The target is lasso peptide biosynthesis B2 protein from an Emticicia species: MPALRKRLFAEAVCTSAIVKFSLLFMPFNKVSRWLGNRNLQVSETQIPSEKDIYLVETQKALKLCDKYTPWPTECYTQALTAKILLHKRAINSVLYIGFKKGENNHFEGHAWLISQSHVITGHCDFSQYQVHSFFS

The starting binder is a nanobody: EVQLVESGGGLVQPGGSLRLSCAASDYTFSIIVMGWYRQAPGKGREFVAAILSSGNTEYADSVKGRFTISRDNSKNTVYLQMNSLRAEDTAVYYCAALSRAGGLRDYWGQGTQVTVSS

Computed backbone of the complex, before any changes:
């Protein structure tokens, strides 16, 4: 679907820019509205089959956005952007935040987004991270 | 943006005590973990102690039993009580935090000097 891919790419670019600037320049309490309910386990409702394409195309849109935009997008920006895009389509997703002590003298955090048992953003070796919180 | 301000460093004799404080500027739930690293002259920074937003604590082996990390949630402040200080504890102590503000990043204070005269 070339038209859908172009639309989602445009939305990803715009949304990630808004998220990136908000994370840098706004108080976090305003940004936190995009996260949803902290540490609340919600039964994942199966989505209609016609919406499955949004999962795949959102993954692709975030990868394209990261590749072709001049601003760096880190894991938290990507996860939050993807969550917003899926939320617009009434697709539930869970944003996870984990951390580990870094071997190189710093705390390391990671954020990832899961929807319908798919990793939408932030795929990695999750066993390296202790989950701190999640948002549904 | 998170700003971290340390205080409480100074000069102390071996066997003495000091209490370090670190205040964070933002009071939101953005902070995931706060703690302390230290850097002795000619060495890299090393982990000292951490306290999670859950209250769980973690310590480097070299300070277990001598140092205690605690927090005051009402002031978003973390304390490091340092007892039985030794010459090898001499370092610049940095408050550090992992925060969702700024995109899930670690933040650092300016550092405070702790000197234990041998």

The site combines target helix residues Phe28 and Tyr76, strand residues Ile97 and Phe99, and a loop carrying Asn105, His106 and Phe107. The binder meets it with its three variable loops (CDR1 to CDR3) and some framework. Numbering is sequential along each chain, and residues belong to the binder unless marked as the target's. All structures and binding effects here are computed, and however plausible, none has been measured. Each trial mutates the reference, the best design so far.

Problem 1. What do Ser30Met and Gly35Ser in CDR1 do together with Ala50Phe in CDR2?

Solution. Predicted affinity is far lower, so the starting design remains the reference. There, Ser30 rests against target Phe28, while Ala50 contacts target Phe107 and Gly35 grazes it. The variant cannot be placed reliably, so crowding around that ring is only a possible cause.

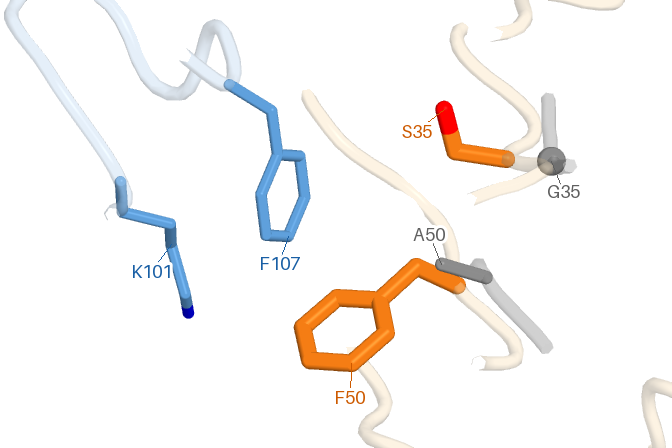
Ala50Phe and Gly35Ser near target Lys101 and Phe107, with old side chains gray, new ones orange and target residues blue. In every panel, a dashed line is a polar contact in that particular model; some don't hold up in repeat predictions, and the text doesn't count them.

Problem 2. How does Ala50Val fare with Gly103Trp in CDR3?

Solution. The pair gives much lower predicted affinity and is dropped. In the reference, Ala50 meets target Phe107, and Gly103 skims target Leu23, Glu74 and Tyr76. Both mutations add bulk, but without a dependable model of the complex, neither can be singled out.

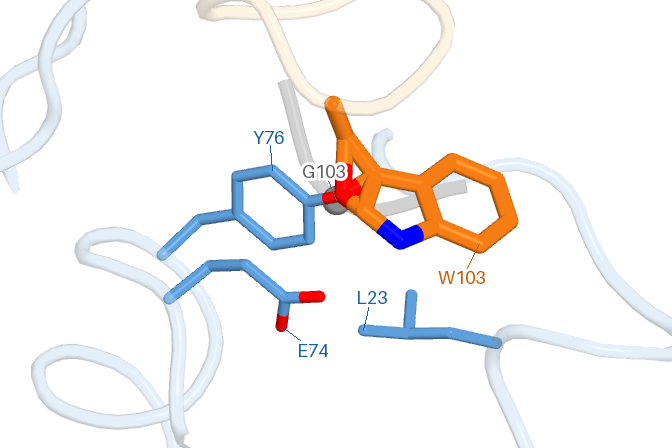
Gly103Trp near target Leu23, Glu74 and Tyr76.

Problem 3. What follows from Ala101Trp alone, in CDR3?

Solution. Predicted affinity is far lower, and alanine stays. Ala101 only brushes target Leu23 and Phe28, and the variant has no trustworthy placement. A lightly contacting position may still lack room for an indole ring.

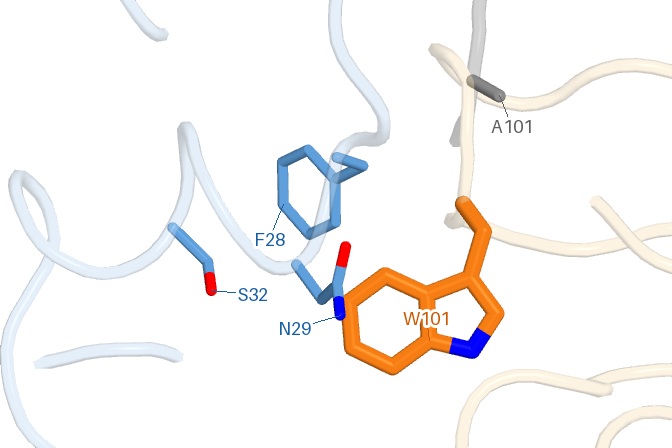
Ala101Trp near target Phe28, Asn29 and Ser32.

Problem 4. What happens with Val33Pro, Leu52Ala and Gly102Pro, one in each CDR?

Solution. The reference holds, as predicted affinity is much lower. Val33 normally contacts target Phe107, Leu52 meets target Phe99, and Gly102 shares a backbone hydrogen bond with target Leu23. The variant's contacts are uncertain. Proline restricts the backbone and lacks an amide hydrogen, which could disturb CDR1 or CDR3.

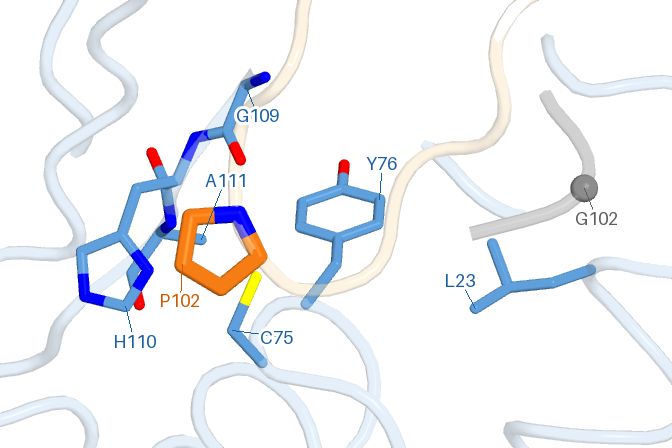
Gly102Pro, overlaid on the reference's pose, near target Leu23, Cys75 and Tyr76.

Problem 5. What does Leu104Trp do in CDR3?

Solution. Predicted affinity is lower, so leucine is retained. Leu104 nestles against target Tyr76, Ile97, Gly109, His110 and Ala111, whereas tryptophan loses target Tyr76 and Ala111. The Gly102 hydrogen bond also goes, as do contacts from Ser30 and Leu98. The rigid ring probably fits less well and shifts the loop.

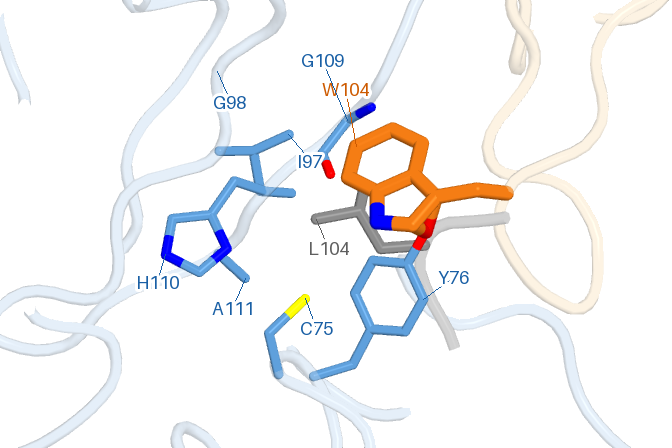
Leu104Trp among target Tyr76, Ile97, Gly109, His110 and Ala111.

Problem 6. How do Met34Glu in CDR1 and Ala96Tyr in CDR3 compare with the reference?

Solution. Predicted affinity is essentially unchanged, and neither is adopted. Tyr96 contacts target Phe107 as alanine does, while Glu34 gives up methionine's faint touch there. Framework Tyr37 gains a hydrogen bond to the backbone of target Asn105 but loses packing against target His106 and Phe107. Such gains and losses may cancel.

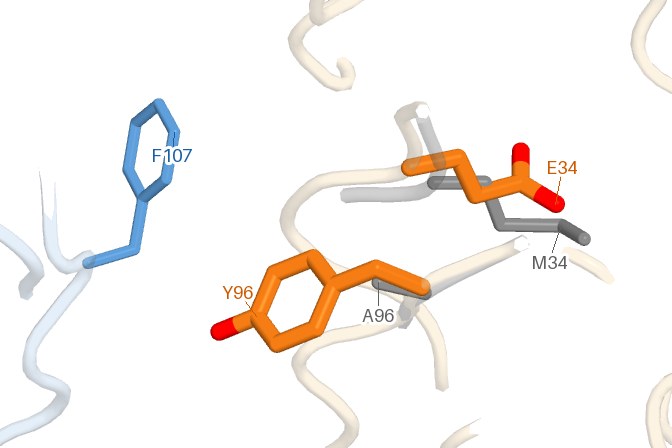
Ala96Tyr and Met34Glu near target Phe107.

Problem 7. What comes of Gly103Arg with Leu104Ser in CDR3?

Solution. Far lower predicted affinity rules the pair out. No reliable complex emerges, but serine would presumably forfeit much of Leu104's nonpolar contact around target Tyr76 and Ile97. Arginine must also find room where glycine lies close to target Leu23.

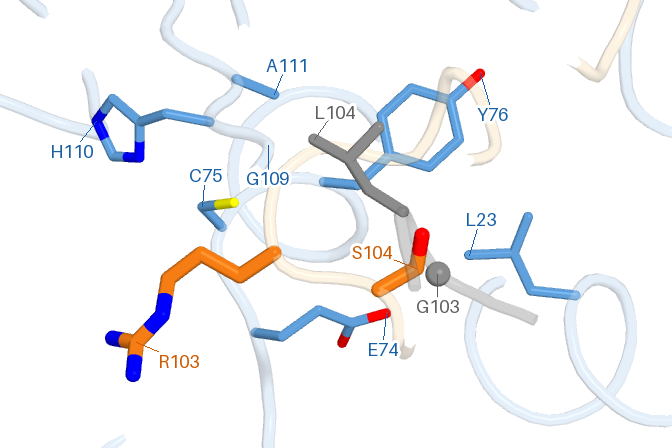
Leu104Ser and Gly103Arg, overlaid on the reference's pose, near target Leu23, Glu74, Tyr76 and His110.

Problem 8. What is the effect of Phe29Asp in CDR1 with Arg100Leu in CDR3?

Solution. Predicted affinity is far higher, and this becomes the reference. Leu100 keeps arginine's contacts with target Phe28, Tyr76 and Ile97, adds target Phe135, and removes a positive charge near target Arg38. Position 29 trades packing against target Phe28 for a hydrogen bond from its backbone to target Arg38. Ile32 gains packing against target Ile97 and a backbone hydrogen bond to target His132, though Gly102's hydrogen bond drops out. Nonpolar packing with less repulsion is a plausible explanation, but the mutations are not tested separately.

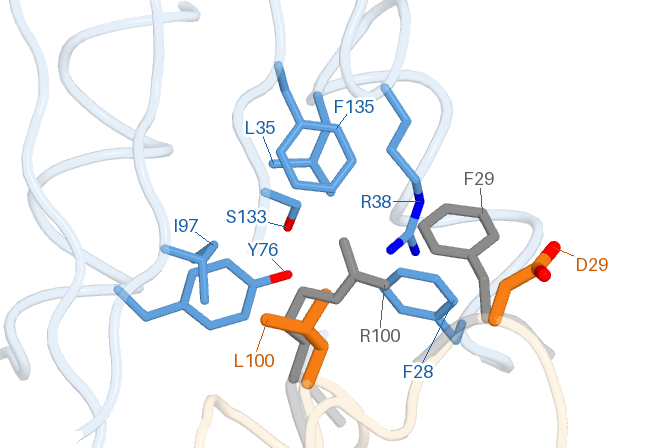
Arg100Leu and Phe29Asp near target Phe28, Arg38, Tyr76, Ile97 and Phe135.

Problem 9. What does Leu52Pro do in CDR2?

Solution. It gives higher predicted affinity and joins the reference. Proline preserves leucine's contact with target Phe99. Val33 now reaches that ring too, and Ser54 hydrogen-bonds to the backbone of target His132. Proline may hold CDR2 in a shape that suits these neighbors.

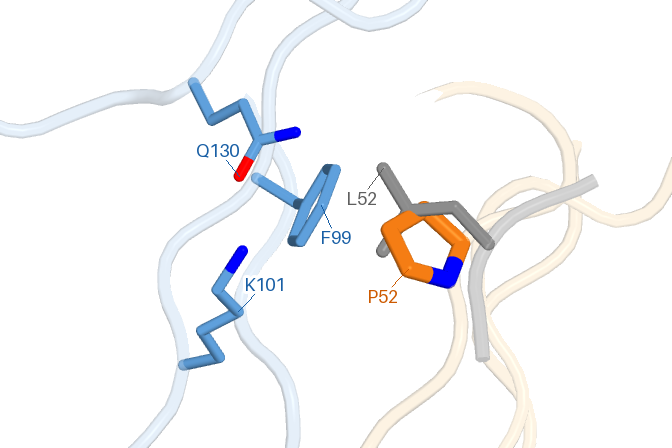
Leu52Pro near target Phe99, Lys101 and Gln130.

Problem 10. How does Ser53Trp in CDR2 fare with Gly102Arg and Asp106Asn in CDR3?

Solution. Predicted affinity is higher, and all three are carried forward. Trp53 exchanges serine's hydrogen bond to target His132 for packing against target Arg38 and Asn39. Where glycine can offer only its backbone to target Leu23, Arg102 hydrogen-bonds to the backbones of target Leu23 and Met26 and lies against target Leu24. Asn106 turns a glancing contact into packing with target His106 and Phe107, bonding to the latter's backbone. Together these apparently outweigh losses that include Ile32's hold on target His132.

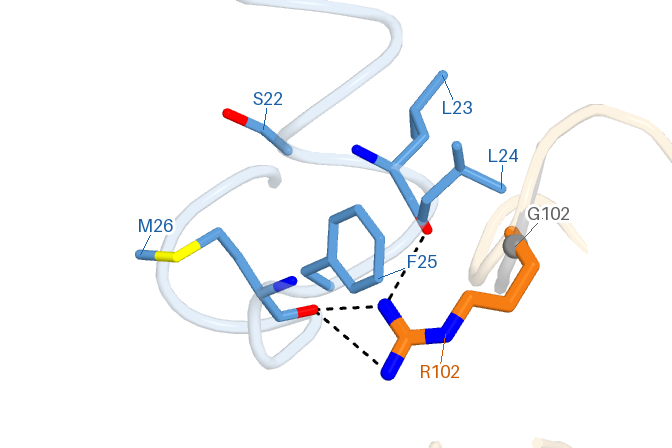
Gly102Arg beside target Ser22 through Met26.

Problem 11. What happens with Ala101Tyr and Gly103Met in CDR3?

Solution. Predicted affinity comes out lower, leaving the reference in place. Met103 builds glycine's slight touch into packing with target Leu23, Leu24 and Glu74, while Tyr101 merely grazes target Phe28. However, Tyr27 loses target Pro27 and Phe28, and Pro52 loses target Phe99. Local bulk may unsettle the other loops.

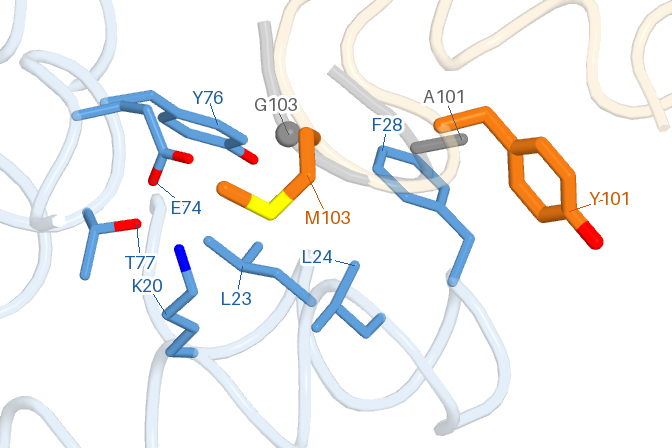
Gly103Met and Ala101Tyr near target Leu23, Leu24, Phe28 and Glu74.

Problem 12. What do Glu58Gln in CDR2 and Asn106Ile in CDR3 do?

Solution. Both are discarded, with predicted affinity far lower. Neutral Gln58 leaves the positively charged target Lys101 and hydrogen-bonds to target Gln130. Ile106 keeps asparagine's packing, but its side chain cannot bond to the backbone of target Phe107. Framework Tyr37 and Arg45 also lose hydrogen bonds to that loop, suggesting that polar contacts matter here.

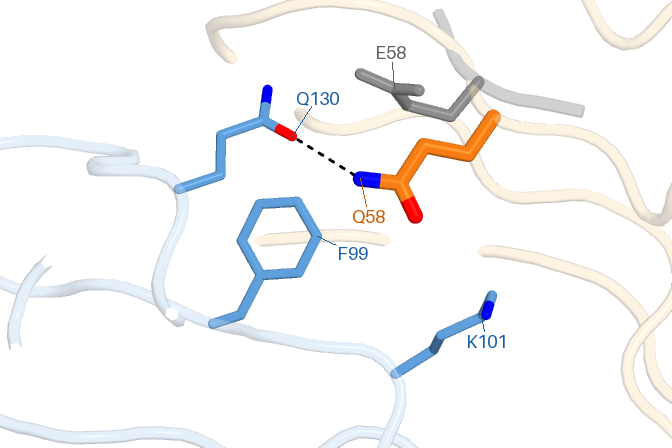
Glu58Gln near target Phe99, Lys101 and Gln130.

Problem 13. What follows from Ala50Asp and Ser54Gln in CDR2, plus Leu98Tyr in CDR3?

Solution. Predicted affinity is much lower, and the reference stands. Tyr98 extends leucine's contact with target Phe107 to target Glu108 and Gly109, but Gln54 loses serine's hydrogen bonds with target Asn39 and His132. Asp50 also puts a charge where alanine meets the nonpolar target Phe107, which is probably costly.

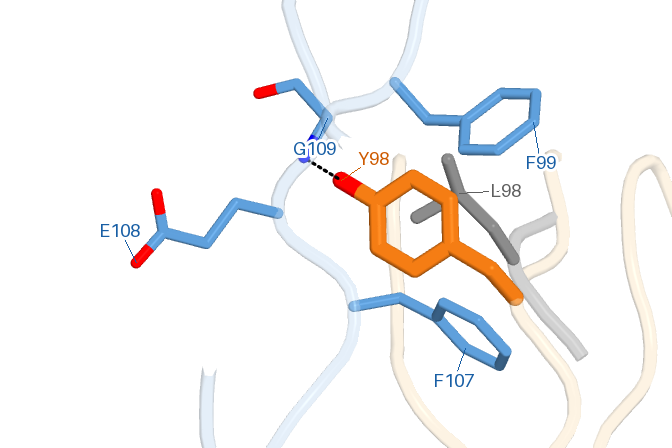
Leu98Tyr near target Phe99, Phe107, Glu108 and Gly109.

Problem 14. How do Ser54Tyr in CDR2 and Asn106Gln in CDR3 fare?

Solution. The variant has far lower predicted affinity and is set aside. Gln106 reproduces asparagine's contacts. Tyr54 leans on target Arg38 and Asn39 and keeps its backbone bond to target His132, but serine's side-chain hydrogen bonds vanish. Pro52 also loses its packing against target Phe99, and Glu58 its contact with target Lys101. This points toward position 54 without isolating it.

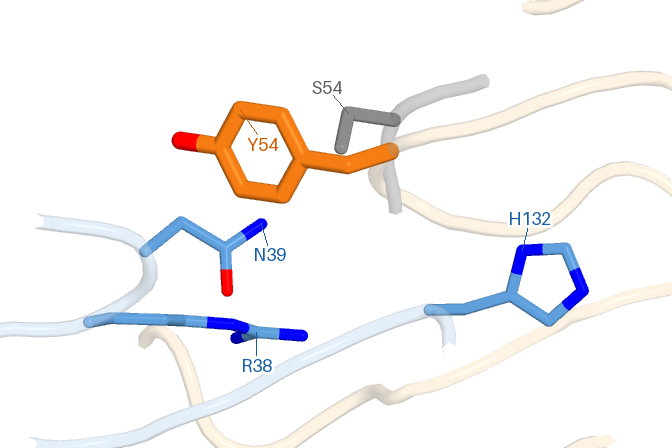
Ser54Tyr near target Arg38, Asn39 and His132.

Problem 15. What is the effect of Tyr27Phe and Val33Trp in CDR1?

Solution. Neither is kept, since predicted affinity is much lower. Phe27 scarcely reaches target Pro27 and Phe28, where tyrosine packs. Trp33 retains valine's contact with target Phe107 but loses target Phe99. Hydrogen bonds from Ile31, Tyr37 and Arg45 disappear too, perhaps because the larger ring displaces the binder.

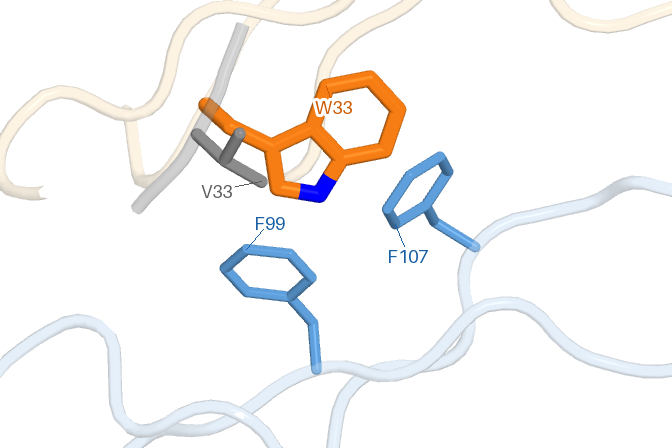
Val33Trp near target Phe99 and Phe107.

Problem 16. What comes of Asp29Ser and Gly35Leu in CDR1 with Trp53Lys in CDR2?

Solution. Predicted affinity is far lower, and the reference is unchanged. Ser29 keeps the backbone bond to target Arg38 but loses target Phe28. Leu35 presses on target Phe107, which Val33 no longer contacts. Lys53 leaves target Arg38 and Asn39 for target His132. Crowding at position 35 and repulsion between Lys53 and target Arg38 could both contribute.

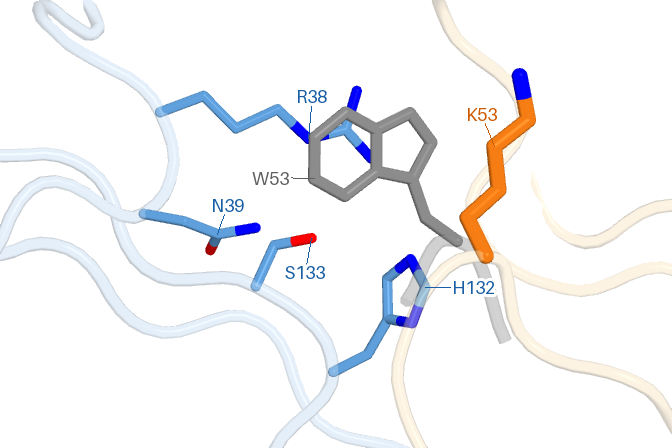
Trp53Lys near target Arg38, Asn39, His132 and Ser133.

The best design comes from trial 10 and carries Phe29Asp, Leu52Pro, Ser53Trp, Arg100Leu, Gly102Arg and Asp106Asn. Its interface is modelled with confidence, and its predicted affinity is far higher than the starting design's.

Its sequence is: EVQLVESGGGLVQPGGSLRLSCAASDYTDSIIVMGWYRQAPGKGREFVAAIPWSGNTEYADSVKGRFTISRDNSKNTVYLQMNSLRAEDTAVYYCAALSLARGLRNYWGQGTQVTVSS

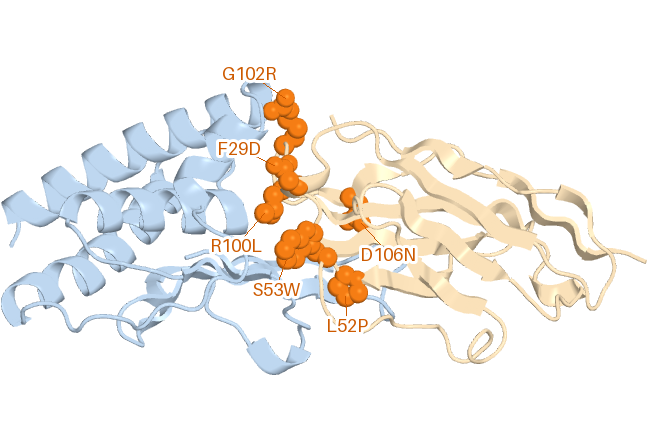
The final complex, with the target pale blue, the binder pale orange and side chains that differ from the start as orange spheres.

Against this target, the predictions favor a nonpolar center built from modest side chains. Leu100 lies among target Phe28, Tyr76, Ile97 and Phe135, with Leu104 against target Tyr76, Gly109 and His110. Val33, Ala50 and Leu98 surround target Phe107, and Pro52 meets target Phe99.

Around that center, they favor hydrogen bonds to the target's backbone from Ser54, Arg102, Asn106 and framework Tyr37 and Arg45. Target Arg38 is met by the Trp53 ring and the backbones of Asp29 and Ile31, and target Lys101 by the acidic Glu58.

The predictions disfavor tryptophan at positions 101 and 104. Less certainly, because the evidence comes from combined mutations, they argue against positive charge near target Arg38, added bulk at 33, 35, 50, 54 and 103, and trading hydrogen bonds for packing at 54 or 106.